Target, an EfeO-type cupredoxin-like domain-containing protein: MKKIFIALVAILNLQIAYAKDKPQTISLSVTENGFEPSEIKVKPGTHVILKVTRKTDQTCATEIQIKEKKIKQKLDKDKVATVDIGTLQKGDIRFACGMDMISGHIIAE

Starting antibody Fv, with heavy (HC) and light (LC) chains each numbered sequentially: VH: QVQLVQSGAEVKKPGASVKVSCKASGYNFTSSGIHWVRQAPGQGLEYMGWINPKAGGANYAQKFQGRVTMTRDTSISTVYMEVRRLRSDDTAVYYCATSADDDWVWGQGTLVTVSS VL: DIVMTQSPSSLSASVGDRVTITCRASQNIYNDVHWYQHEPGKAPKLLIYAADNLAGGVTSRFSGSGSGTDFTLTISTLQPEDFATYYCLQVLKHPLTFGGGTKVDIK

Computed backbone of the complex, before any changes:
């Protein structure tokens, strides 16, 4: 009885730890209005992956850049670009178009 | 070094159109967009819109939608900004600007005077 | 559109003075504000980007602060070359919008 309970608690704890290590995938669209959504909230310690799709040619966001992470990546129209942000500490990570005129924020709080 | 060189000053009558050019050098022309900003006499800076030189798409501030057209010619690394149906309150210095590596580089400005 | 309310619209100051200029955004813009210096007959010059980052080649007499809706540009010790008009610019979303400007005149 105690050994089975210990094993179940260990399995549950492993599942919780494994779930905390899984990346959180967040979809972004680029439209004529900018990044949608432009604000993303996560908990500190979250591994964030952005899936970015540019849906228009009427944008500065033919590239996405995240200067704090030294990321600059091409966004081909109607193709999903995968951008690995990594594990975020408490703070505000700004992402912007390649022209640095429209932006969004990932807020870890 | 990034440089933007604009066409010269123009004098126009109300109802006419003006087309200002902005020639870029010192960077990959299609890698950065071109903004347009104006300043009327005694007024502040006013943002007009931007063009993506690679795709050719442009977005205009609402005030200018329908009267302003931005185009480009990639073969000569040049963008154009045209204002139609000019009014006296369109008298301004018009600037092009680009963002490259966290620096904003501005053209020298083009004075457009609209007078009857 | 995001409205940037800049104050004061003008001020007179002497060389050596500390000058403070403010902008207030009509909505949260995080740190998405740039500050420009504009002298008549010249192109605008970037001073501060993203609220508090000094632009390359800009003297450390200039500093920026604030987040959310309230932002400040400070000139710690005014010099003769600092008599100009100053603008904030929001860069969160299209269309970009300037503040009304602050003209700094010699007293």
């Amino acid at each position: 009885m105690k050994k089975i309970f210990i094993a179940l608690v260990a399995i549950l704890n492993l599942q919780i730890a494994y779930a905390k290590d899984k990346p959180q995938t967040i979809s972004l669209s680029v439209t004529e209005n900018g990044f949608e959504p432009s604000e993303i909230k996560v908990k500190p310690g979250t591994h964030v992956i952005l899936k970015v799709t540019r849906k228009t040619d009427q944008t500065c966001a033919t590239e996405i850049q995240i200067k704090e992470k030294k990321i600059k990546q091409k966004l081909d129209k109607d193709k999903v670009a995968t951008v690995d942000i990594g594990t975020l500490q408490k703070g505000d990570i700004r992402f912007a178009c390649g022209m640095d005129m429209i932006s969004g924020h990932i807020i870890a709080e | 070094q990034v440089q933007l060189v604009q066409s010269g000053a123009e004098v126009k009558k109300p109802g006419a159109s003006v087309k200002v050019s902005c020639k870029a050098s010192g960077y990959n022309f299609t890698s950065s967009g071109i903004h347009w900003v104006r300043q009327a006499p005694g007024q502040g800076l006013e943002y007009m819109g931007w063009i993506n030189p690679k795709a050719g798409g442009a977005n205009y501030a609402q005030k200018f939608q329908g009267r302003v057209t931005m185009t480009r010619d990639t073969s000569i690394s040049t963008v154009y900004m045209e204002v139609r149906r000019l009014r006296s309150d369109d008298t301004a210095v018009y600037y092009c600007a680009t963002s490259a590596d966290d620096d904003w580089v501005w053209g020298q400005g083009t004075l457009v005077t609209v007078s009857s | 559109d995001i409205v940037m309310t800049q104050s004061p619209s003008s001020l007179s100051a002497s060389v050596g003075d500390r000058v403070t200029i403010t902008c207030r955004a009509s909505q949260n813009i995080y740190n998405d504000v740039h500050w420009y210096q504009h002298e008549p007959g010249k192109a605008p010059k970037l001073l501060i980007y993203a609220a508090d980052n000094l632009a390359g080649g800009v003297t450390s007499r200039f500093s920026g602060s604030g987040s959310g809706t309230d932002f400040t540009l400070t000139i710690s010790t005014l010099q003769p070359e600092d008599f100009a008009t100053y603008y904030c610019l929001q860069v969160l979303k299209h269309p970009l919008t300037f503040g009304g400007g602050t003209k700094v005149d010699i007293k």

All structures and effects on binding described here are computed predictions, plausible estimates rather than measurements.

## Mutant 1

LC Val91→Leu leaves predicted binding essentially unchanged, and the starting design remains the reference. In CDR-L3, the valine only grazes target Arg94 and the Asp100–Ser103 stretch, and leucine engages that stretch no more closely. Elsewhere, CDR-H2 loses contacts with target Asp57 and Thr59 at little apparent cost.

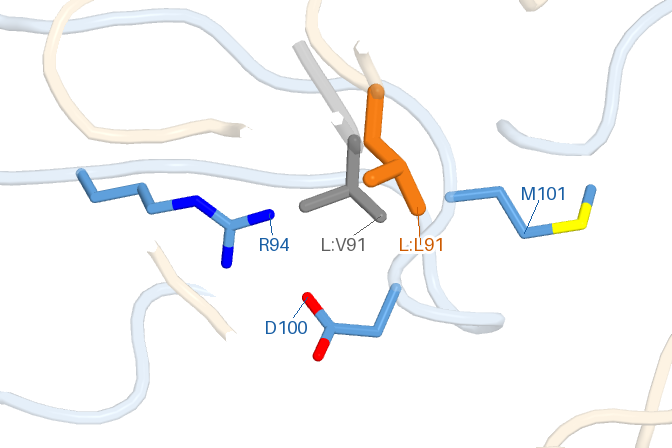
LC Val91→Leu, with the old side chain in gray, the new one in orange, and target Arg94, Asp100 and Met101 in blue. In every panel, a dashed line is a polar contact in that particular model; the discussion ignores those that don't recur across predictions.

## Mutant 2

With LC Leu96→Pro, the modelled interaction gets much stronger, and this mutant becomes the reference. Both residues at this CDR-L3 position lie against target Met101, but the surroundings change. HC Tyr47 and Trp104 now contact that methionine and HC Asn59 rests on target Gln58, while HC Trp50 releases target Met99 and Met101 and HC Asn52 loses a hydrogen bond. The compact proline ring probably lets Met101 settle more snugly between the two antibody chains.

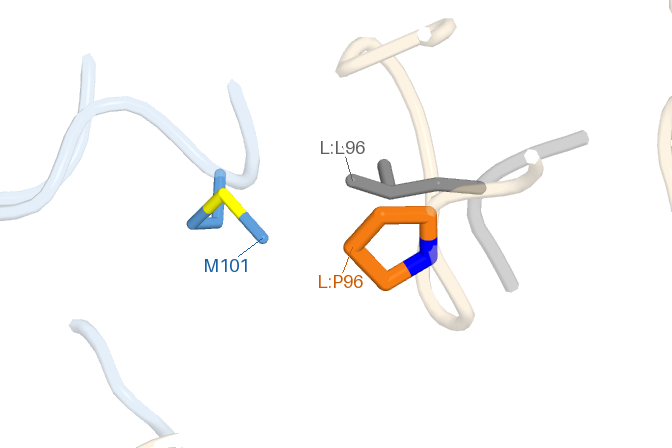
LC Leu96→Pro beside target Met101.

## Mutant 3

HC Asn52→Leu is predicted to be tolerated but brings no gain, so it is not kept. The CDR-H2 asparagine lies loosely near target Arg54, Asp57 and Thr62, whereas leucine makes hydrophobic contact with target Met99. HC Trp50 also regains target Met99 and Met101, but HC Asn59 loses its hydrogen bonds to the backbone of target Glu32 and Gln58. These gains and losses may cancel.

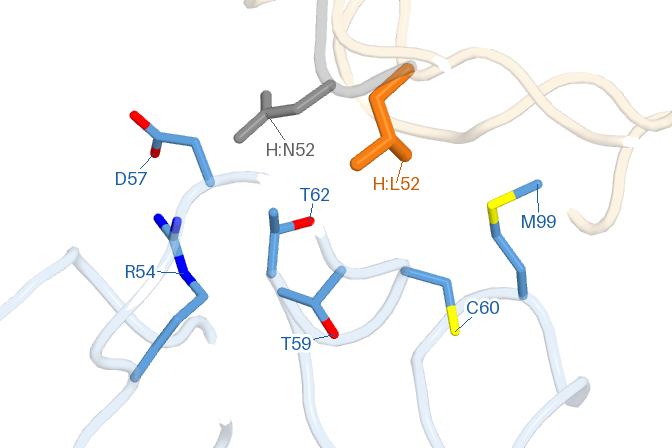
HC Asn52→Leu among target Arg54, Asp57, Thr62 and Met99.

## Mutant 4

Predicted binding is reduced by HC Gly33→Val, and the reference stands. The CDR-H1 glycine only skims target Met99, while valine reaches target Cys60. An added contact does not itself explain the decline; a branched side chain may crowd this spot or strain a backbone suited to glycine.

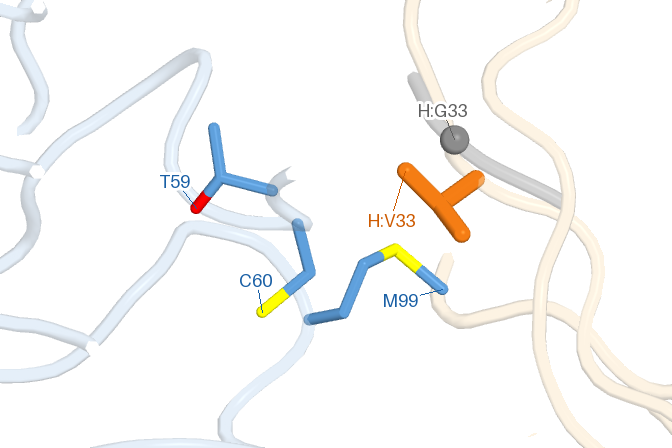
HC Gly33→Val with target Thr59, Cys60 and Met99.

## Mutant 5

HC Ser32→Ile/Gly33→Pro/Ala55→Trp is predicted to be harmful and is dropped. In CDR-H1, Ile32 makes no lasting contact and Pro33 meets target Cys60. In CDR-H2, tryptophan lies against target Asp57, as the much smaller alanine does. HC Asn59 meanwhile loses its hold on target Glu32 and Gln58. Added bulk may displace the HC loops, although no single mutation can be blamed.

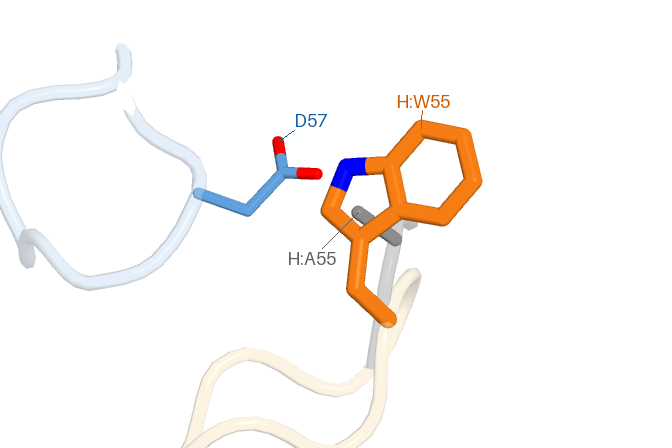
HC Ala55→Trp next to target Asp57.

## Mutant 6

Combining HC Gly57→Ala with LC His94→Phe/Pro96→Leu makes the modelled interaction much weaker, and the combination is rejected. HC Ala57 gains contact with target Gln58, and LC Phe94, like the histidine, is scarcely engaged. With leucine back at LC 96, HC Tyr47 and Trp104 lose target Met101 and HC Trp50 returns to it. This reverses the rearrangement in mutant 2, making the loss of proline the likeliest cause.

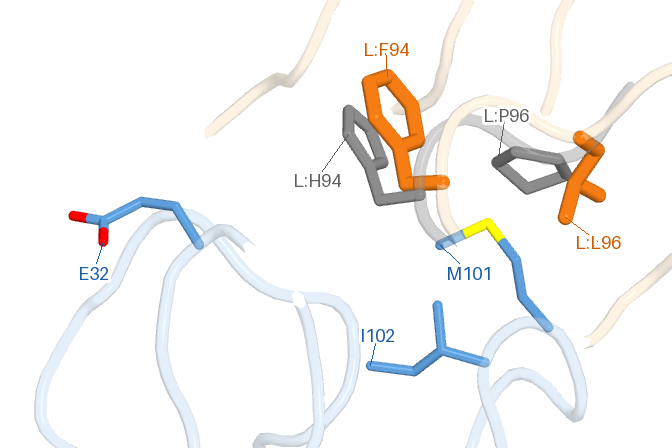
LC His94→Phe/Pro96→Leu with target Glu32, Met101 and Ile102.

## Mutant 7

HC Ile34→Leu/Gly57→Phe together with LC Asp32→Thr is predicted to be severely damaging, so the reference is retained. The complex cannot be modelled reliably, leaving only the old contacts to interpret. LC Asp32, in CDR-L1, forms a salt bridge with target Arg94 and hydrogen bonds with target Ser103 and His105. Neutral threonine is unlikely to sustain that network, though a bulky phenylalanine near target Asp57 could also contribute.

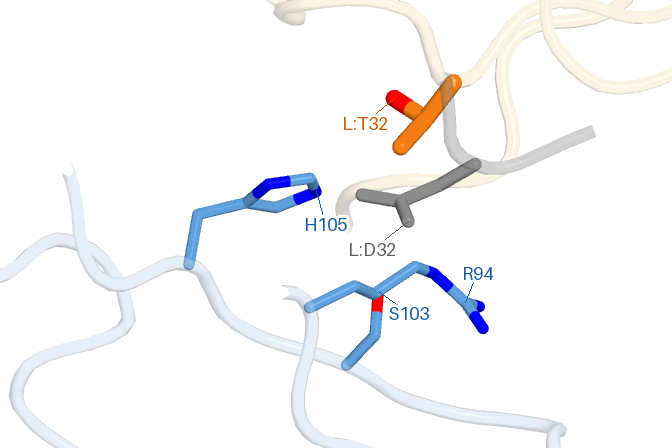
LC Asp32→Thr with target Arg94, Ser103 and His105.

## Mutant 8

For HC Ser31→Gly/Ile34→Val/Ala97→Val, predicted binding is about the same, and the mutations are not adopted. In CDR-H1, position 31 gives up a marginal contact with target Thr62, and position 34 has no stable partner on the target either way. In CDR-H3, both residues at position 97 merely brush target Met99. These side chains appear to contribute little directly.

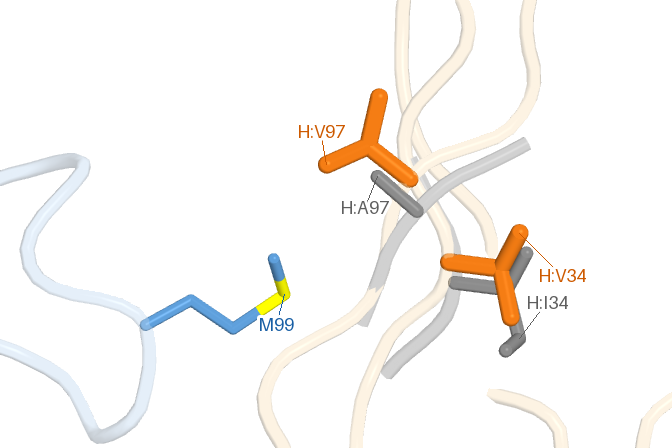
HC Ile34→Val/Ala97→Val with target Met99.

## Mutant 9

HC Ile34→Met plus LC Tyr30→His/His94→Phe is predicted to be advantageous, and all three mutations enter the reference. LC His30 preserves the tyrosine's role, offering a ring to target Glu39 and His105 and a hydrogen bond to Glu39. LC Phe94 replaces a loosely engaged histidine, rests against target Asn33 and forms a main-chain hydrogen bond with it. HC Met34 stays off the interface, while HC Trp50 gains target Ile102 and HC Asn59 loses its bond to target Gln58.

The Asn33 contact is a plausible source of the gain, but it is not tested alone. Its absence in mutant 6 suggests that Phe94 may depend on the loop shape set by LC Pro96.

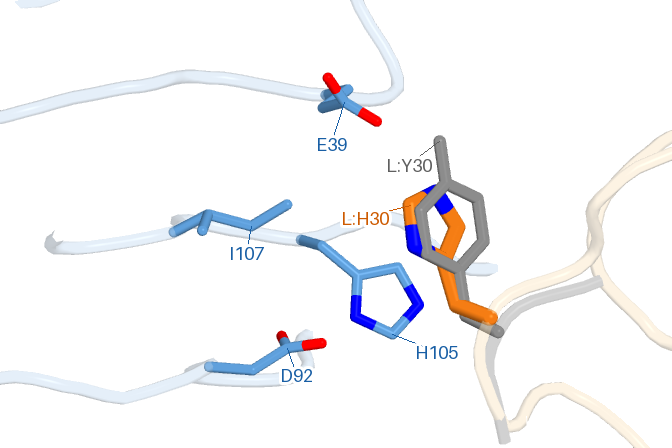
LC Tyr30→His with target Glu39, Asp92, His105 and Ile107.

## Mutant 10

With HC Gly57→Ala/Trp104→Met and LC Lys93→Arg, predicted binding is improved, and this mutant becomes the reference. The CDR-L3 lysine hardly reaches the target, whereas arginine lies along target Asn33 and forms a salt bridge with target Glu36. HC Ala57 turns glancing contacts with target Asp57 and Gln58 into close ones. In CDR-H3, Met104 gives up the tryptophan's contacts with target Met99 and Met101. The new charge pair and closer CDR-H2 fit may outweigh that loss, but their effects cannot be separated.

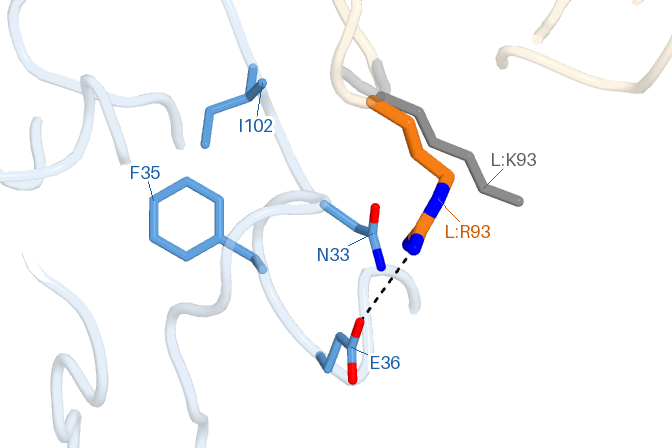
LC Lys93→Arg with target Asn33, Phe35, Glu36 and Ile102.

## Mutant 11

HC Gly33→Glu with LC Ala50→Phe/Leu92→Gly greatly reduces predicted binding and is discarded. No dependable binding geometry emerges, and each mutation is suspect. Glutamate brings bulk and charge close to target Met99. Phenylalanine may not fit where the CDR-L2 alanine meets target Arg94. Glycine could loosen the CDR-L3 backbone that hydrogen-bonds to target Ser103.

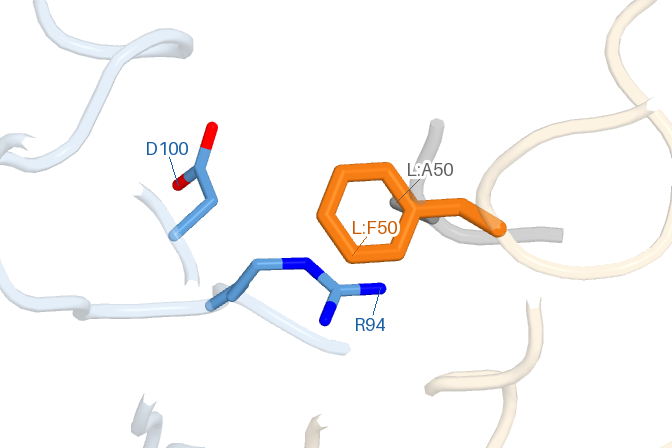
LC Ala50→Phe with target Arg94 and Asp100.

## Mutant 12

The modelled interaction gets much weaker with HC Asn59→Phe, so asparagine stays. Its amide hydrogen-bonds to the backbone of target Glu32 and Gln58 in the reference, linking two target loops. Phenylalanine still touches Gln58 but can make neither bond, and neighbouring CDR-H2 residues lose contacts with target Asp57 and Gln58. New contacts at target Asp100 and Met101 do not compensate. Because mutant 3 loses the amide's bonds without penalty, the wider disturbance of CDR-H2 probably matters too.

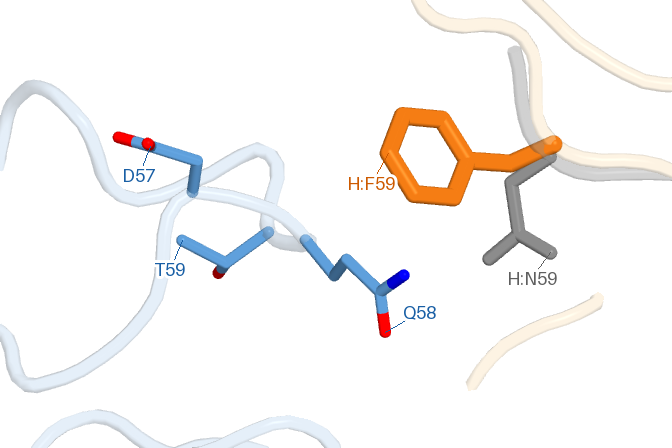
HC Asn59→Phe, with the old binder superimposed on the new pose, near target Asp57, Gln58 and Thr59.

## Mutant 13

HC Gly33→Ala/Asn59→Lys/Thr98→Gly is predicted to be very harmful and is not carried forward. Lys59 keeps the bond to target Glu32 but loses target Gln58, Ala33 meets target Cys60, and CDR-H3 position 98 remains peripheral. HC Ala58 also loses its bond to Gln58, and LC Phe94 leaves target Asn33. As in mutant 12, extra contacts with the target's methionine-bearing loop seem a poor exchange for those lost around it.

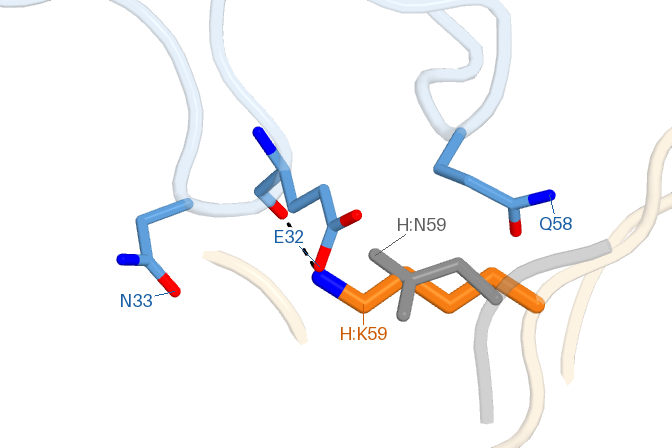
HC Asn59→Lys with target Glu32, Asn33 and Gln58.

## Mutant 14

HC Asn28→Thr/Met34→Ile/Ala100→Val is predicted to be harmless but no better, and the reference is unchanged. None of these CDR-H1 and CDR-H3 positions contacts the target consistently, before or after. That isoleucine can return at HC 34 suggests the gain in mutant 9 comes mainly from its LC mutations.

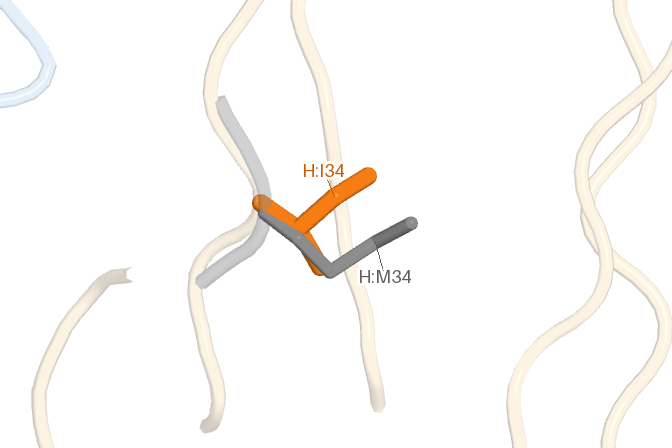
HC Met34→Ile, with no target residue near enough to be shown.

## Mutant 15

Predicted binding is sharply reduced by LC Asp32→Thr/Tyr49→His/Val91→Asn, which is set aside. The binder's placement is too uncertain to assign new contacts. As in mutant 7, threonine removes the charge that pairs with target Arg94. Asparagine also puts a polar group where valine contacts hydrophobic target Met101 and bonds through its backbone to target Ser103. Framework Tyr49 only skirts target Lys67 and Asp100, so its replacement seems a less likely cause.

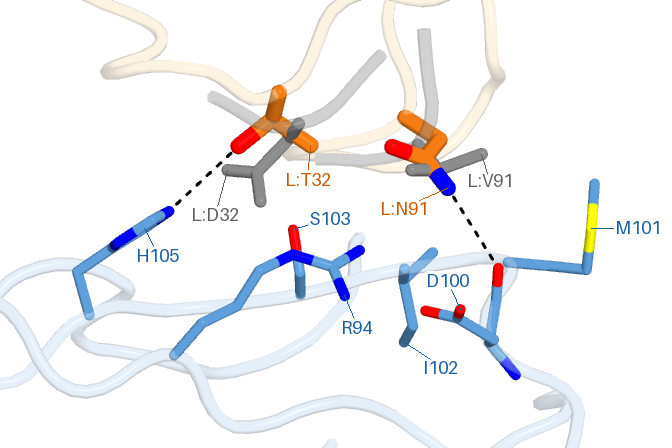
LC Asp32→Thr/Val91→Asn with target Arg94, Met101, Ser103 and His105.

## Mutant 16

LC Phe94→Ile is predicted to be strongly damaging, and phenylalanine is retained. Isoleucine contacts target Asn33 and Ile102, but the main-chain bond to Asn33 disappears. So do the bond between LC Leu92 and target Ser103 and the close packing of LC His30 with target Glu39. Hydrophobicity alone appears insufficient: a β-branched residue may shift the CDR-L3 backbone away from its partners.

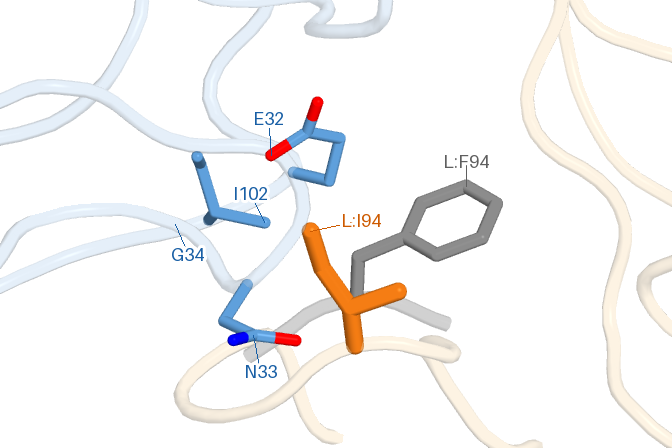
LC Phe94→Ile with target Glu32, Asn33, Gly34 and Ile102.

## Mutant 17

With HC Ala57→Leu and LC Leu89→Tyr/Phe94→Glu, the modelled interaction gets far weaker, and the reference stands. In CDR-L3, Glu94 leaves target Asn33 for target Met101 and Ile102, probably poor neighbours for a carboxylate, and Tyr89 loses the leucine's contact with Met101. HC Leu57 keeps target Asp57 but not Gln58, while HC Asn59 loses contacts with target Glu32 and Gln58. New hydrogen bonds to target Met99 and Asp100 apparently cannot offset these combined losses.

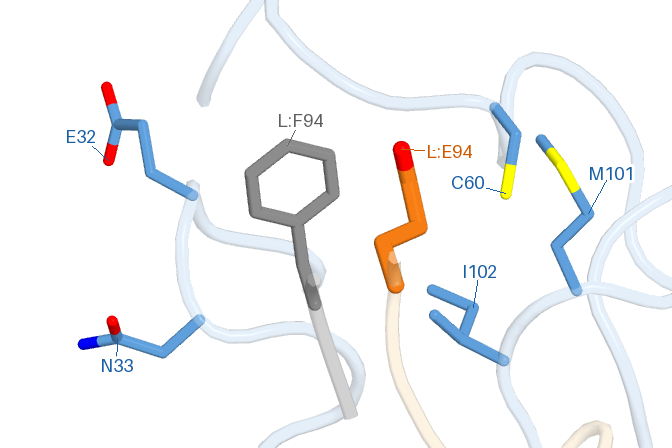
LC Phe94→Glu with target Glu32, Asn33, Met101 and Ile102.

## Final design

The best design is mutant 10, whose predicted binding is greatly improved over the start and whose interface is modelled with confidence. It carries HC Ile34→Met/Gly57→Ala/Trp104→Met and LC Tyr30→His/Lys93→Arg/His94→Phe/Leu96→Pro.

Final sequence: VH: QVQLVQSGAEVKKPGASVKVSCKASGYNFTSSGMHWVRQAPGQGLEYMGWINPKAGAANYAQKFQGRVTMTRDTSISTVYMEVRRLRSDDTAVYYCATSADDDMVWGQGTLVTVSS VL: DIVMTQSPSSLSASVGDRVTITCRASQNIHNDVHWYQHEPGKAPKLLIYAADNLAGGVTSRFSGSGSGTDFTLTISTLQPEDFATYYCLQVLRFPPTFGGGTKVDIK

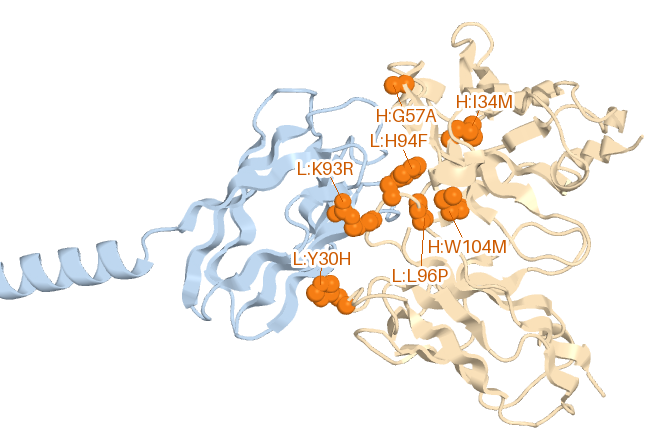
The whole final complex, with the target in pale blue, the binder in pale orange and the side chains that differ from the start as orange spheres.

## What the predictions favor

The predictions favor a hydrophobic pocket for target Met101, lined by HC His35 and Tyr47 and LC Leu89, Val91 and Pro96, with HC Trp50 covering nearby target Met99. Compact proline in place of leucine at LC 96 is the only gain traced to a single mutation.

Around this pocket, the favored LC has an acidic Asp32 facing target Arg94, Ser103 and His105, and a hydrogen-bonding ring at position 30 for target Glu39. Its CDR-L3 backbone pairs with target Ser103 and Asn33, with phenylalanine clearly preferred to isoleucine at position 94. In the HC, the small polar Asn59 bridges the backbone of target Glu32 and Gln58. LC Arg93 opposite target Glu36 and a small HC Ala57 against target Asp57 and Gln58 also look useful, though their support comes from a combined mutant.

The predictions argue against enlarging HC Gly33, placing bulky residues at HC 59, restoring leucine at LC 96 and, less directly, removing the charge at LC 32. Extra contact with target Met99–Ile102 is not expected to help when it costs the surrounding hydrogen bonds to the target's backbone.